Antibody Fv mutants against aspartate 1-decarboxylase

This site on aspartate 1-decarboxylase posed a problem of mixed chemistry. Its strands carried lysines, an arginine and a histidine alongside leucine and isoleucine, while its loops were largely polar. An antibody had to cover the nonpolar surface without leaving buried charges or hydrogen-bonding groups unpartnered.

Target sequence: MRIMLKSKIHRATVTEANVNYIGSITVDKVLMEKADILPGEKVMVVDNTNGNRLETYVLEGEENSGVICMNGGSAHLVNSGDLITLLAFEVTDEIKEPKKIIVDENNKFLKYL

Starting Fv: VH: EVQLVESGGGLVQPGGSLRLSCAASGFTFGDYLMHWVRQAPGKGLEWVGLIYPKLGVPIYDPKFQDRATISADNSKNTAYLQMNSLRAEDTAVYYCARTEALALKYWGQGTLVTVSS VL: DIQMTQSPSSLSASVGDRVTITCRASRDIEDILNWYQQKPGKAPKVLIYYADDLAEGVPSRFSGSGSGTDYTLTISSLQPEDFATYYCLQDLGYPFTFGQGTKVEIK

Predicted complex (target, then binder):
């Protein structure tokens, strides 16, 4: 069994960073569905702006809101306005194409990669 | 029709300041990033920074961050670039631009800033 | 900062020629790159976004390709209106950075 990339959301904009919440990342439901990410799923967040990396879990955000909100301790590493990439992985023996999406400047789905 | 109109350029002495304006129309101003890009005479394009008008968040190229302020007035659909401590190398045409689908699709005509003794 | 190195800085070509312009990024930019055309006295115009997607209204003789650190703009058959300066722009991370430009002149 290997750990393989399953999902990628390219270049999303952080819309809010809130240190006073339990650690997580809130992601617009449409993006989660397009990228095959479930509520509670573990993700790696890569901050394209400052180079920080962290692991957290996903909370479902309002559909079509464009929300990408860093909650709790993750908000110390990633600032509002930063560009990030989200990665999700699966344990598998199969070589499968991951679901990779890119979003526009308002975090709306643009296309599959 | 999307329109962007820069103003506020002109002749300035070294060490002086200017505030450039980008008046926007034909779209919901707060929904789009507004960029500032400059071009010195005979030279290439240089990104200065942007603002998220809905979020109120400006982002700068670090080389301008200590002397530039990018802001927006959502009630006037206008973005601003304030430049202080101007030098000869700041002589350029300054453009504002709006993204669409990750590209700088809409540009103003530019406003010329000349920094000269 | 991500540096974009564009080549050549200028070229001379005849109408009908195939022209290629390259940009090299200082690190992998994950296809997050745009191409712009600028004519003298005018604001830039977007040609290509996300490395290879042709912008609306742009003639099909323009195409983009590449991945990782190396990207190419191709004009398959140069036309008189294509004499201009061409720029790449990376927008993976701040600050966004342009290549230094390629001036395409008539031979």

All structures and outcomes described here were predicted by a model, and none was measured. Antibody residues carry the prefix H: (heavy) or L: (light), and residues without a prefix belong to the target. Numbering is sequential along each chain shown. Each mutant was made from the baseline, the best design up to that point, and compared with it.

H:Y52->F + H:L55->H + L:Y94->H was predicted to bind more weakly than the starting Fv and was not kept. H:F52 retained the tyrosine's contact with T13 and also reached G81, while H:H55 gave up the leucine's faint contact with V14 and T15. In CDR-L3, L:H94 lay against T49 and L83, as the tyrosine had, and nearby L:D91 gained a salt bridge to R11. A smaller, more polar ring may have suited L83 less well, but the three effects could not be separated.

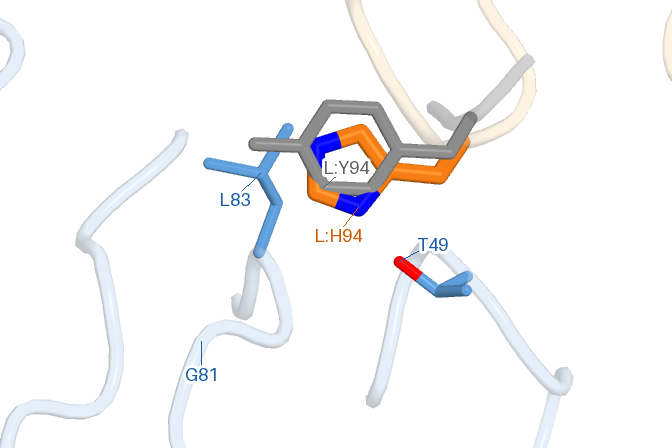
L:Y94->H near T49, G81 and L83, with the old side chain in gray, the new one in orange and target residues in blue. In every panel, a dashed line is a polar contact in that particular model; a bond that most other predictions lack is treated as absent in the text.

L:D91->S left predicted affinity about the same, so the baseline stood. This CDR-L3 residue made a backbone hydrogen bond to R11, which serine preserved. L:L92 gained a backbone hydrogen bond to R11 as well, while contacts lapsed between H:L102 and I102, L:I32 and R11, and L:Y94 and T49. The aspartate had formed no salt bridge in the starting Fv, which may be why its charge was dispensable there.

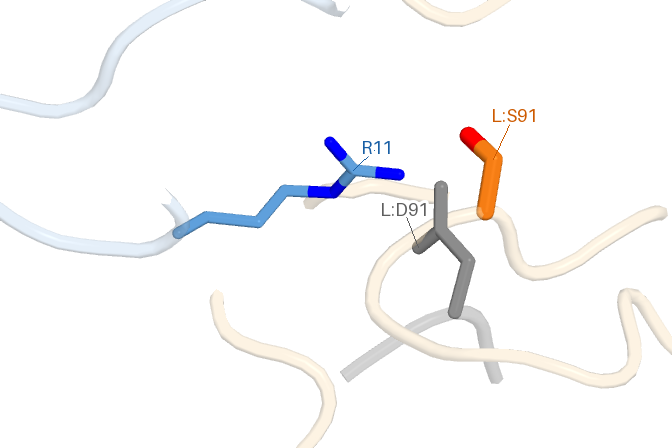
L:D91->S beside target residue R11.

L:G93->A was predicted to improve binding and became the baseline. The glycine, in CDR-L3, had only grazed N48 and L83, and alanine was similarly peripheral to N48 and T49. The gains appeared elsewhere: H:L55 settled against T15, L:R27 hydrogen-bonded to the backbone of N48, and L:D91 formed a salt bridge with R11. Alanine allows fewer backbone conformations than glycine, so it may have steadied the loop in a useful shape.

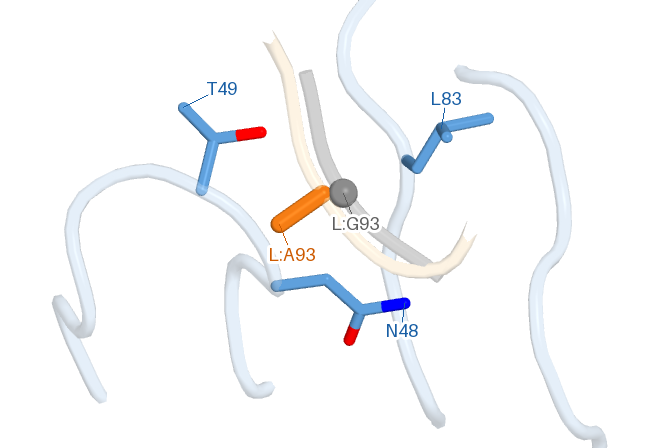
L:G93->A with target residues N48, T49 and L83.

With L:A93->M, predicted affinity was lower, and alanine stayed. Methionine made fuller contact with N48, but the hydrogen bond from L:R27 to that residue's backbone disappeared. In CDR-L2, L:Y50 exchanged I102 and L113 for L110. The long side chain appeared to win its own contact at the cost of shifting others across the light chain.

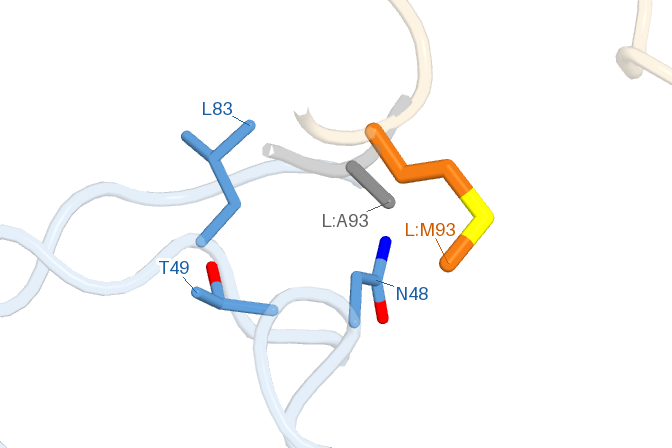
L:A93->M near target residues N48, T49 and L83.

L:L92->R was predicted to impair binding and was dropped. The leucine had made a backbone hydrogen bond to N48, whereas arginine lay against H10 and hydrogen-bonded to it. H:E100 gained a backbone hydrogen bond to E105, but the bonds from L:R27 to N48 and L:Y94 to T49 were lost, as was the contact of L:I32 with H10. The weaker hold on N48 and T49 probably outweighed the gains, and a cation may also have been unwelcome near K8 and R11.

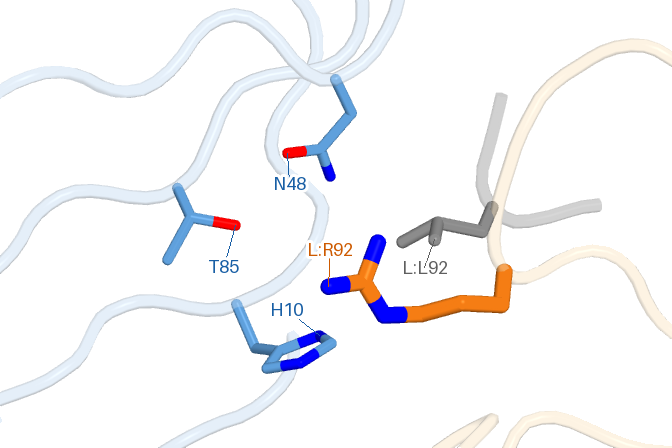
L:L92->R with target residues H10, N48 and T85.

The L:D91->N mutant was predicted to bind more weakly, leaving the baseline unchanged. Asparagine kept the backbone hydrogen bond to R11 but could not form the salt bridge, and L:Y94 lost a hydrogen bond to the backbone of G81. Unlike the earlier serine mutation, this one removed a charge that was paired with the arginine, a plausible reason for the different result.

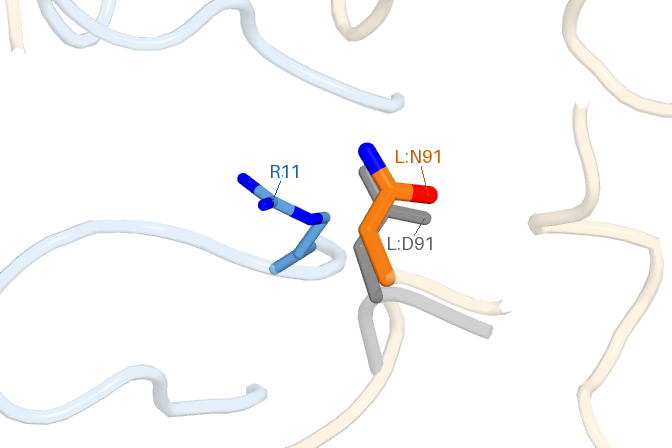
L:D91->N beside target residue R11.

Predicted affinity was higher for H:D31->E + H:T99->A + L:L92->F, and all three mutations entered the baseline. H:E31 in CDR-H1 kept the backbone hydrogen bond to N106, and H:A99 in CDR-H3 rested against E105 as threonine had. L:F92 preserved the backbone hydrogen bond to N48, which arginine had lost, and added close packing with that residue. The flat ring thus supplied the one evident new contact, although no mutant isolated its contribution.

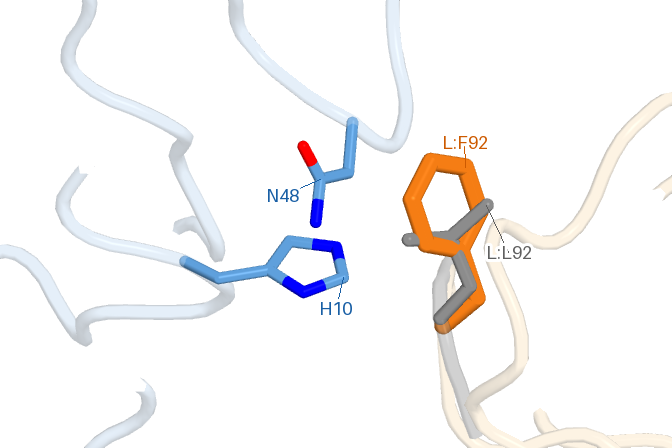
L:L92->F with target residues H10 and N48.

L:D91->N, repeated on this new baseline, lowered predicted affinity and was not retained. The backbone hydrogen bond to R11 again survived while the salt bridge disappeared. No other contact changed this time, which strengthened the inference that pairing a negative charge with R11 mattered.

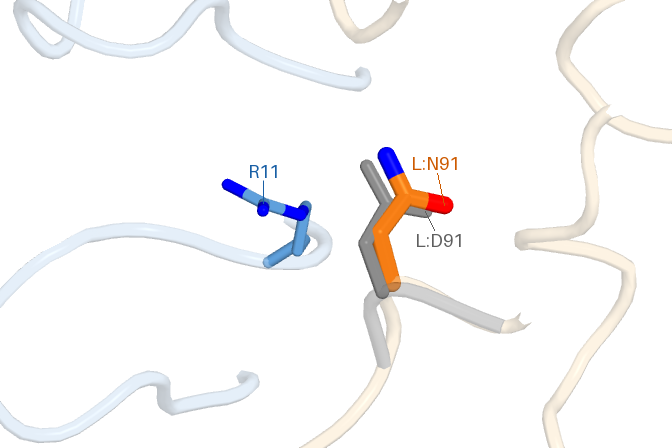
L:D91->N and target residue R11.

L:Y94->F was predicted to impair binding severely, so tyrosine remained. It had made a backbone hydrogen bond to T49, hydrogen-bonded to the backbone of G81 and laid its ring against L83. Phenylalanine lacks only the hydroxyl, which suggested that this group helped to seat CDR-L3 in this baseline. The mutant could not be placed reliably on the target, however, so there were no new contacts against which to check that idea.

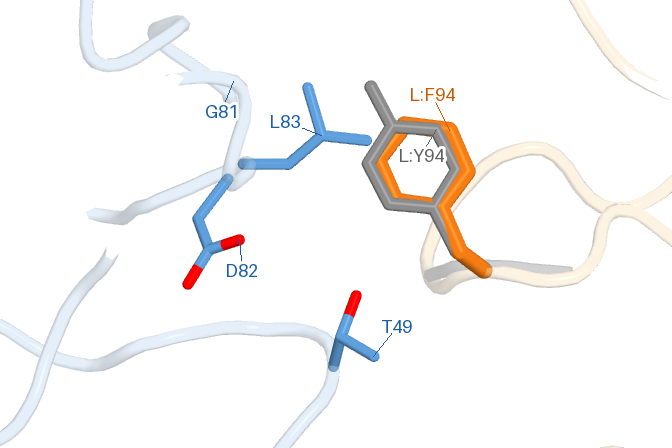
L:Y94->F laid onto the earlier design's pose, with target residues T49, G81, D82 and L83.

H:E31->L + L:E30->N + L:F96->H was predicted to bind much more weakly and was discarded. H:L31 still made the backbone hydrogen bond to N106. In CDR-L1, L:E30 had formed a salt bridge with K8 and a hydrogen bond with H10; asparagine lay against H10 and made a backbone hydrogen bond to it, but gave up K8. In CDR-L3, the firm contact of L:F96 with L83 dwindled to a histidine skimming L83 and R11. H:A101 also lost a backbone hydrogen bond to E105. Both the missing charge pair and the poorer cover for L83 were plausible causes.

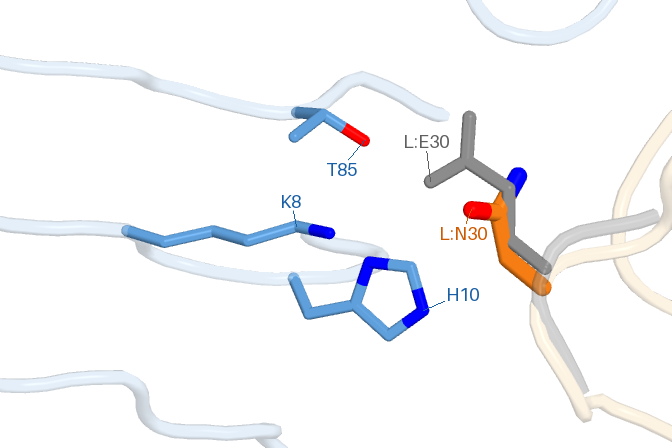
L:E30->N near target residues K8, H10 and T85.

L:R27->G made little difference to predicted affinity, and the baseline kept its arginine. Glycine at this CDR-L1 position made no lasting contact with the target, so the hydrogen bond to the backbone of N48 was gone. That bond was apparently worth little, and its loss alone was unlikely to explain the results for L:A93->M and L:L92->R.

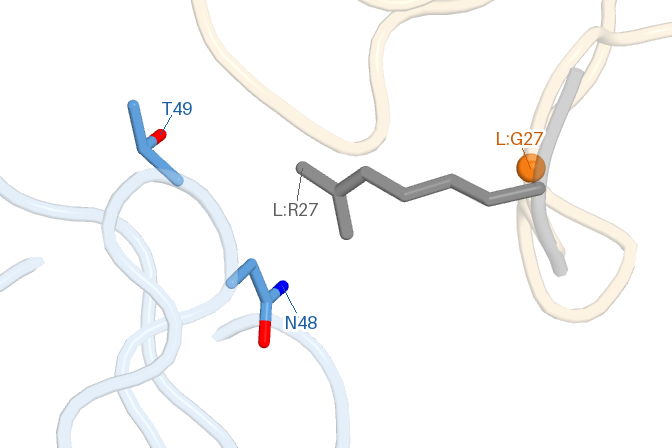
L:R27->G with target residues N48 and T49.

For H:Y52->L + L:F92->D + L:F96->L, predicted affinity was far lower, and none of the mutations was kept. H:Y52 had only brushed E105, and leucine made no steady contact. L:D92 traded the packing and backbone hydrogen bond at N48 for a hydrogen bond to H10, while L:L96 no longer reached L83. Neighboring contacts rearranged too, with L:E30 losing its hydrogen bond to H10 and L:I32 moving from H10 to I102. Withdrawal from N48 and L83 echoed earlier unfavorable mutants, though the share due to each remained unknown.

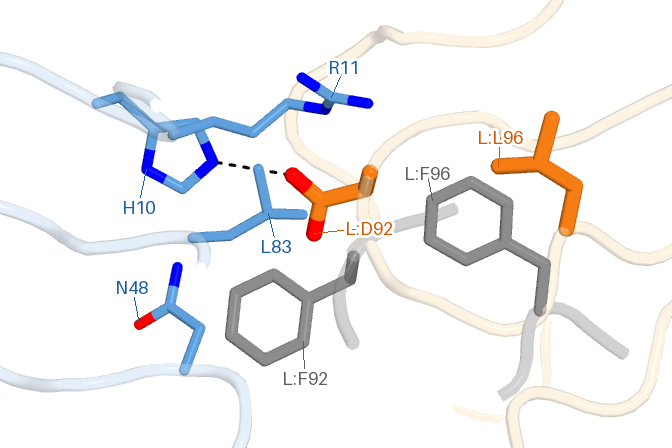
L:F92->D + L:F96->L with target residues H10, R11, N48 and L83.

H:Y52->L + H:L102->K + L:D91->M was predicted to impair binding greatly, and the baseline held. No dependable model of the complex emerged, leaving only the old contacts as a guide. H:Y52 had been marginal, but H:L102 in CDR-H3 had nestled among R11, I102, D104 and L110, with a backbone hydrogen bond to E105. Lysine would bring a positive charge into that partly nonpolar spot just as methionine removed the acidic partner of R11. Either change could have been costly.

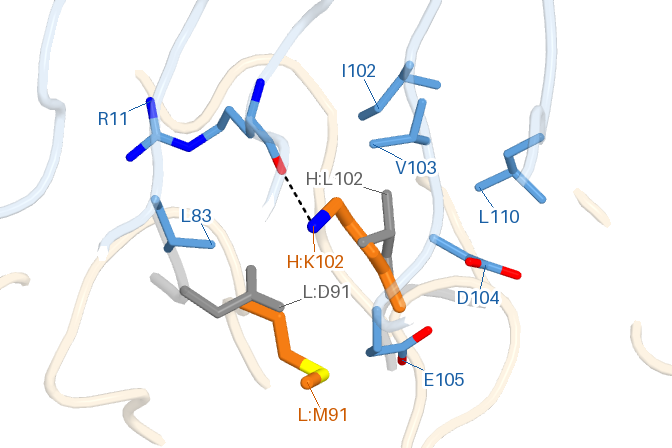
H:L102->K + L:D91->M with target residues R11, L83, I102, V103, D104, E105 and L110.

L:I32->D was predicted to bind more tightly and became the baseline. The isoleucine in CDR-L1 had offered H10 and R11 only a nonpolar surface. Aspartate stayed against H10, hydrogen-bonded to it and formed a salt bridge with R11, probably a better chemical match for both. H:I59 gained contact with G81, and L:E30 and L:F92 packed against H10. The hydrogen bonds from L:E30 to H10 and L:Y94 to G81 were lost, so the G81 bond was evidently not essential in every background.

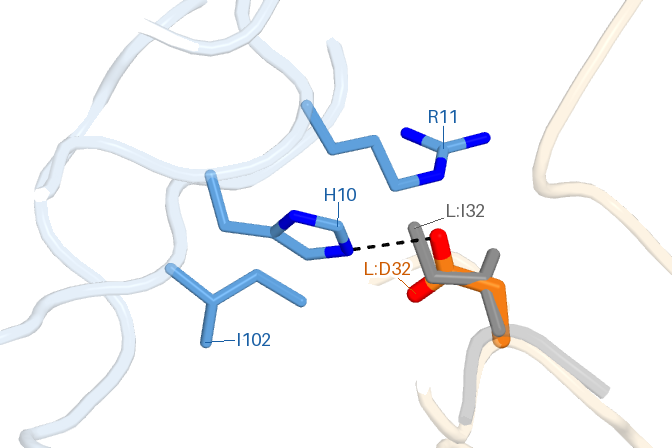
L:I32->D near target residues H10, R11 and I102.

On this baseline, L:D91->N left predicted affinity essentially unchanged and was not adopted. As before, the backbone hydrogen bond to R11 persisted without the salt bridge. Contacts of H:L55 with T15 and H:L102 with D104 also lapsed. With L:D32 now pairing with R11, the charge at L:D91 had probably become redundant.

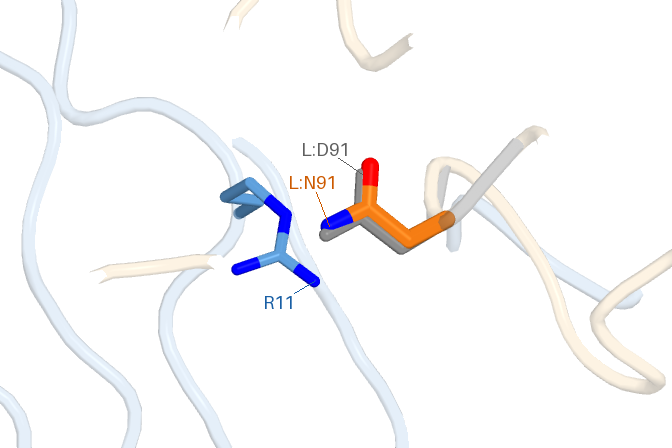
L:D91->N next to target residue R11.

H:L55->I was predicted to bind about as tightly as the baseline, so leucine stayed. It had rested against T15, whereas isoleucine made only glancing contact with V14, T15, S80 and G81. The exact shape of this CDR-H2 side chain seemed to matter little.

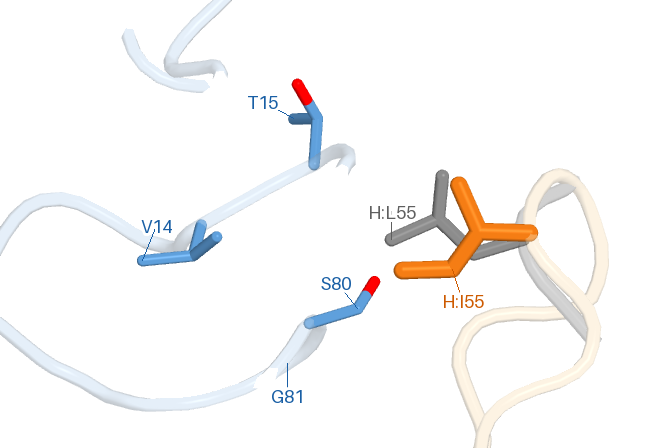
H:L55->I with target residues V14, T15, S80 and G81.

The best design overall carried H:D31->E + H:T99->A + L:I32->D + L:L92->F + L:G93->A. It was predicted to bind much more tightly than the starting Fv, and its interface was modelled with confidence.

Final Fv: VH: EVQLVESGGGLVQPGGSLRLSCAASGFTFGEYLMHWVRQAPGKGLEWVGLIYPKLGVPIYDPKFQDRATISADNSKNTAYLQMNSLRAEDTAVYYCARAEALALKYWGQGTLVTVSS VL: DIQMTQSPSSLSASVGDRVTITCRASRDIEDDLNWYQQKPGKAPKVLIYYADDLAEGVPSRFSGSGSGTDYTLTISSLQPEDFATYYCLQDFAYPFTFGQGTKVEIK

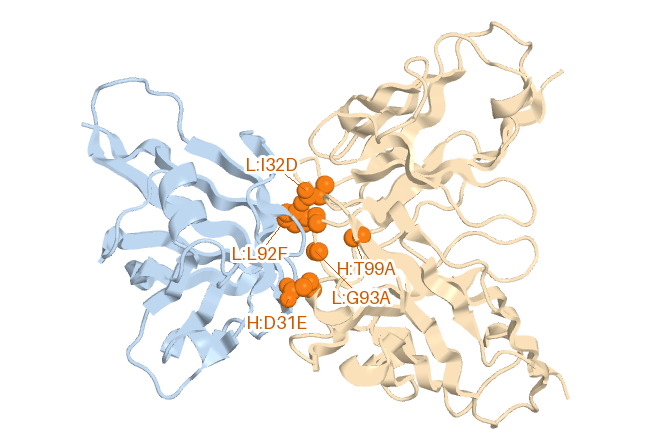
The whole final complex, with the target in pale blue, the Fv in pale orange and side chains that differ from the start as orange spheres.

The predictions favored acidic side chains facing the target's basic strand: L:E30 at K8, and L:D32 at H10 and R11. L:D91 also paired with R11, and its charge mattered when it supplied the only salt bridge to that arginine. In CDR-L3 they favored L:A93 over both flexible glycine and long methionine, and tyrosine with its hydroxyl at L:Y94. Phenylalanines at L:F92 against N48 and L:F96 against L83 were also preferred, as was nonpolar H:L102 beside I102 and L110, though that evidence came from combined mutations. The contacts of H:L33 with E105, L:Y50 with I102 and L:D53 with K111 were part of the final interface but went untested.

The predictions argued against leaving R11 or K8 without an acidic partner, placing cations near H10 and R11, and shrinking the aromatic side chains over L83. They favored a binder that met the basic strand with carboxylates, covered the neighboring leucines and isoleucine with nonpolar side chains, and kept the backbone hydrogen bonds between CDR-L3 and the target's N48 and T49.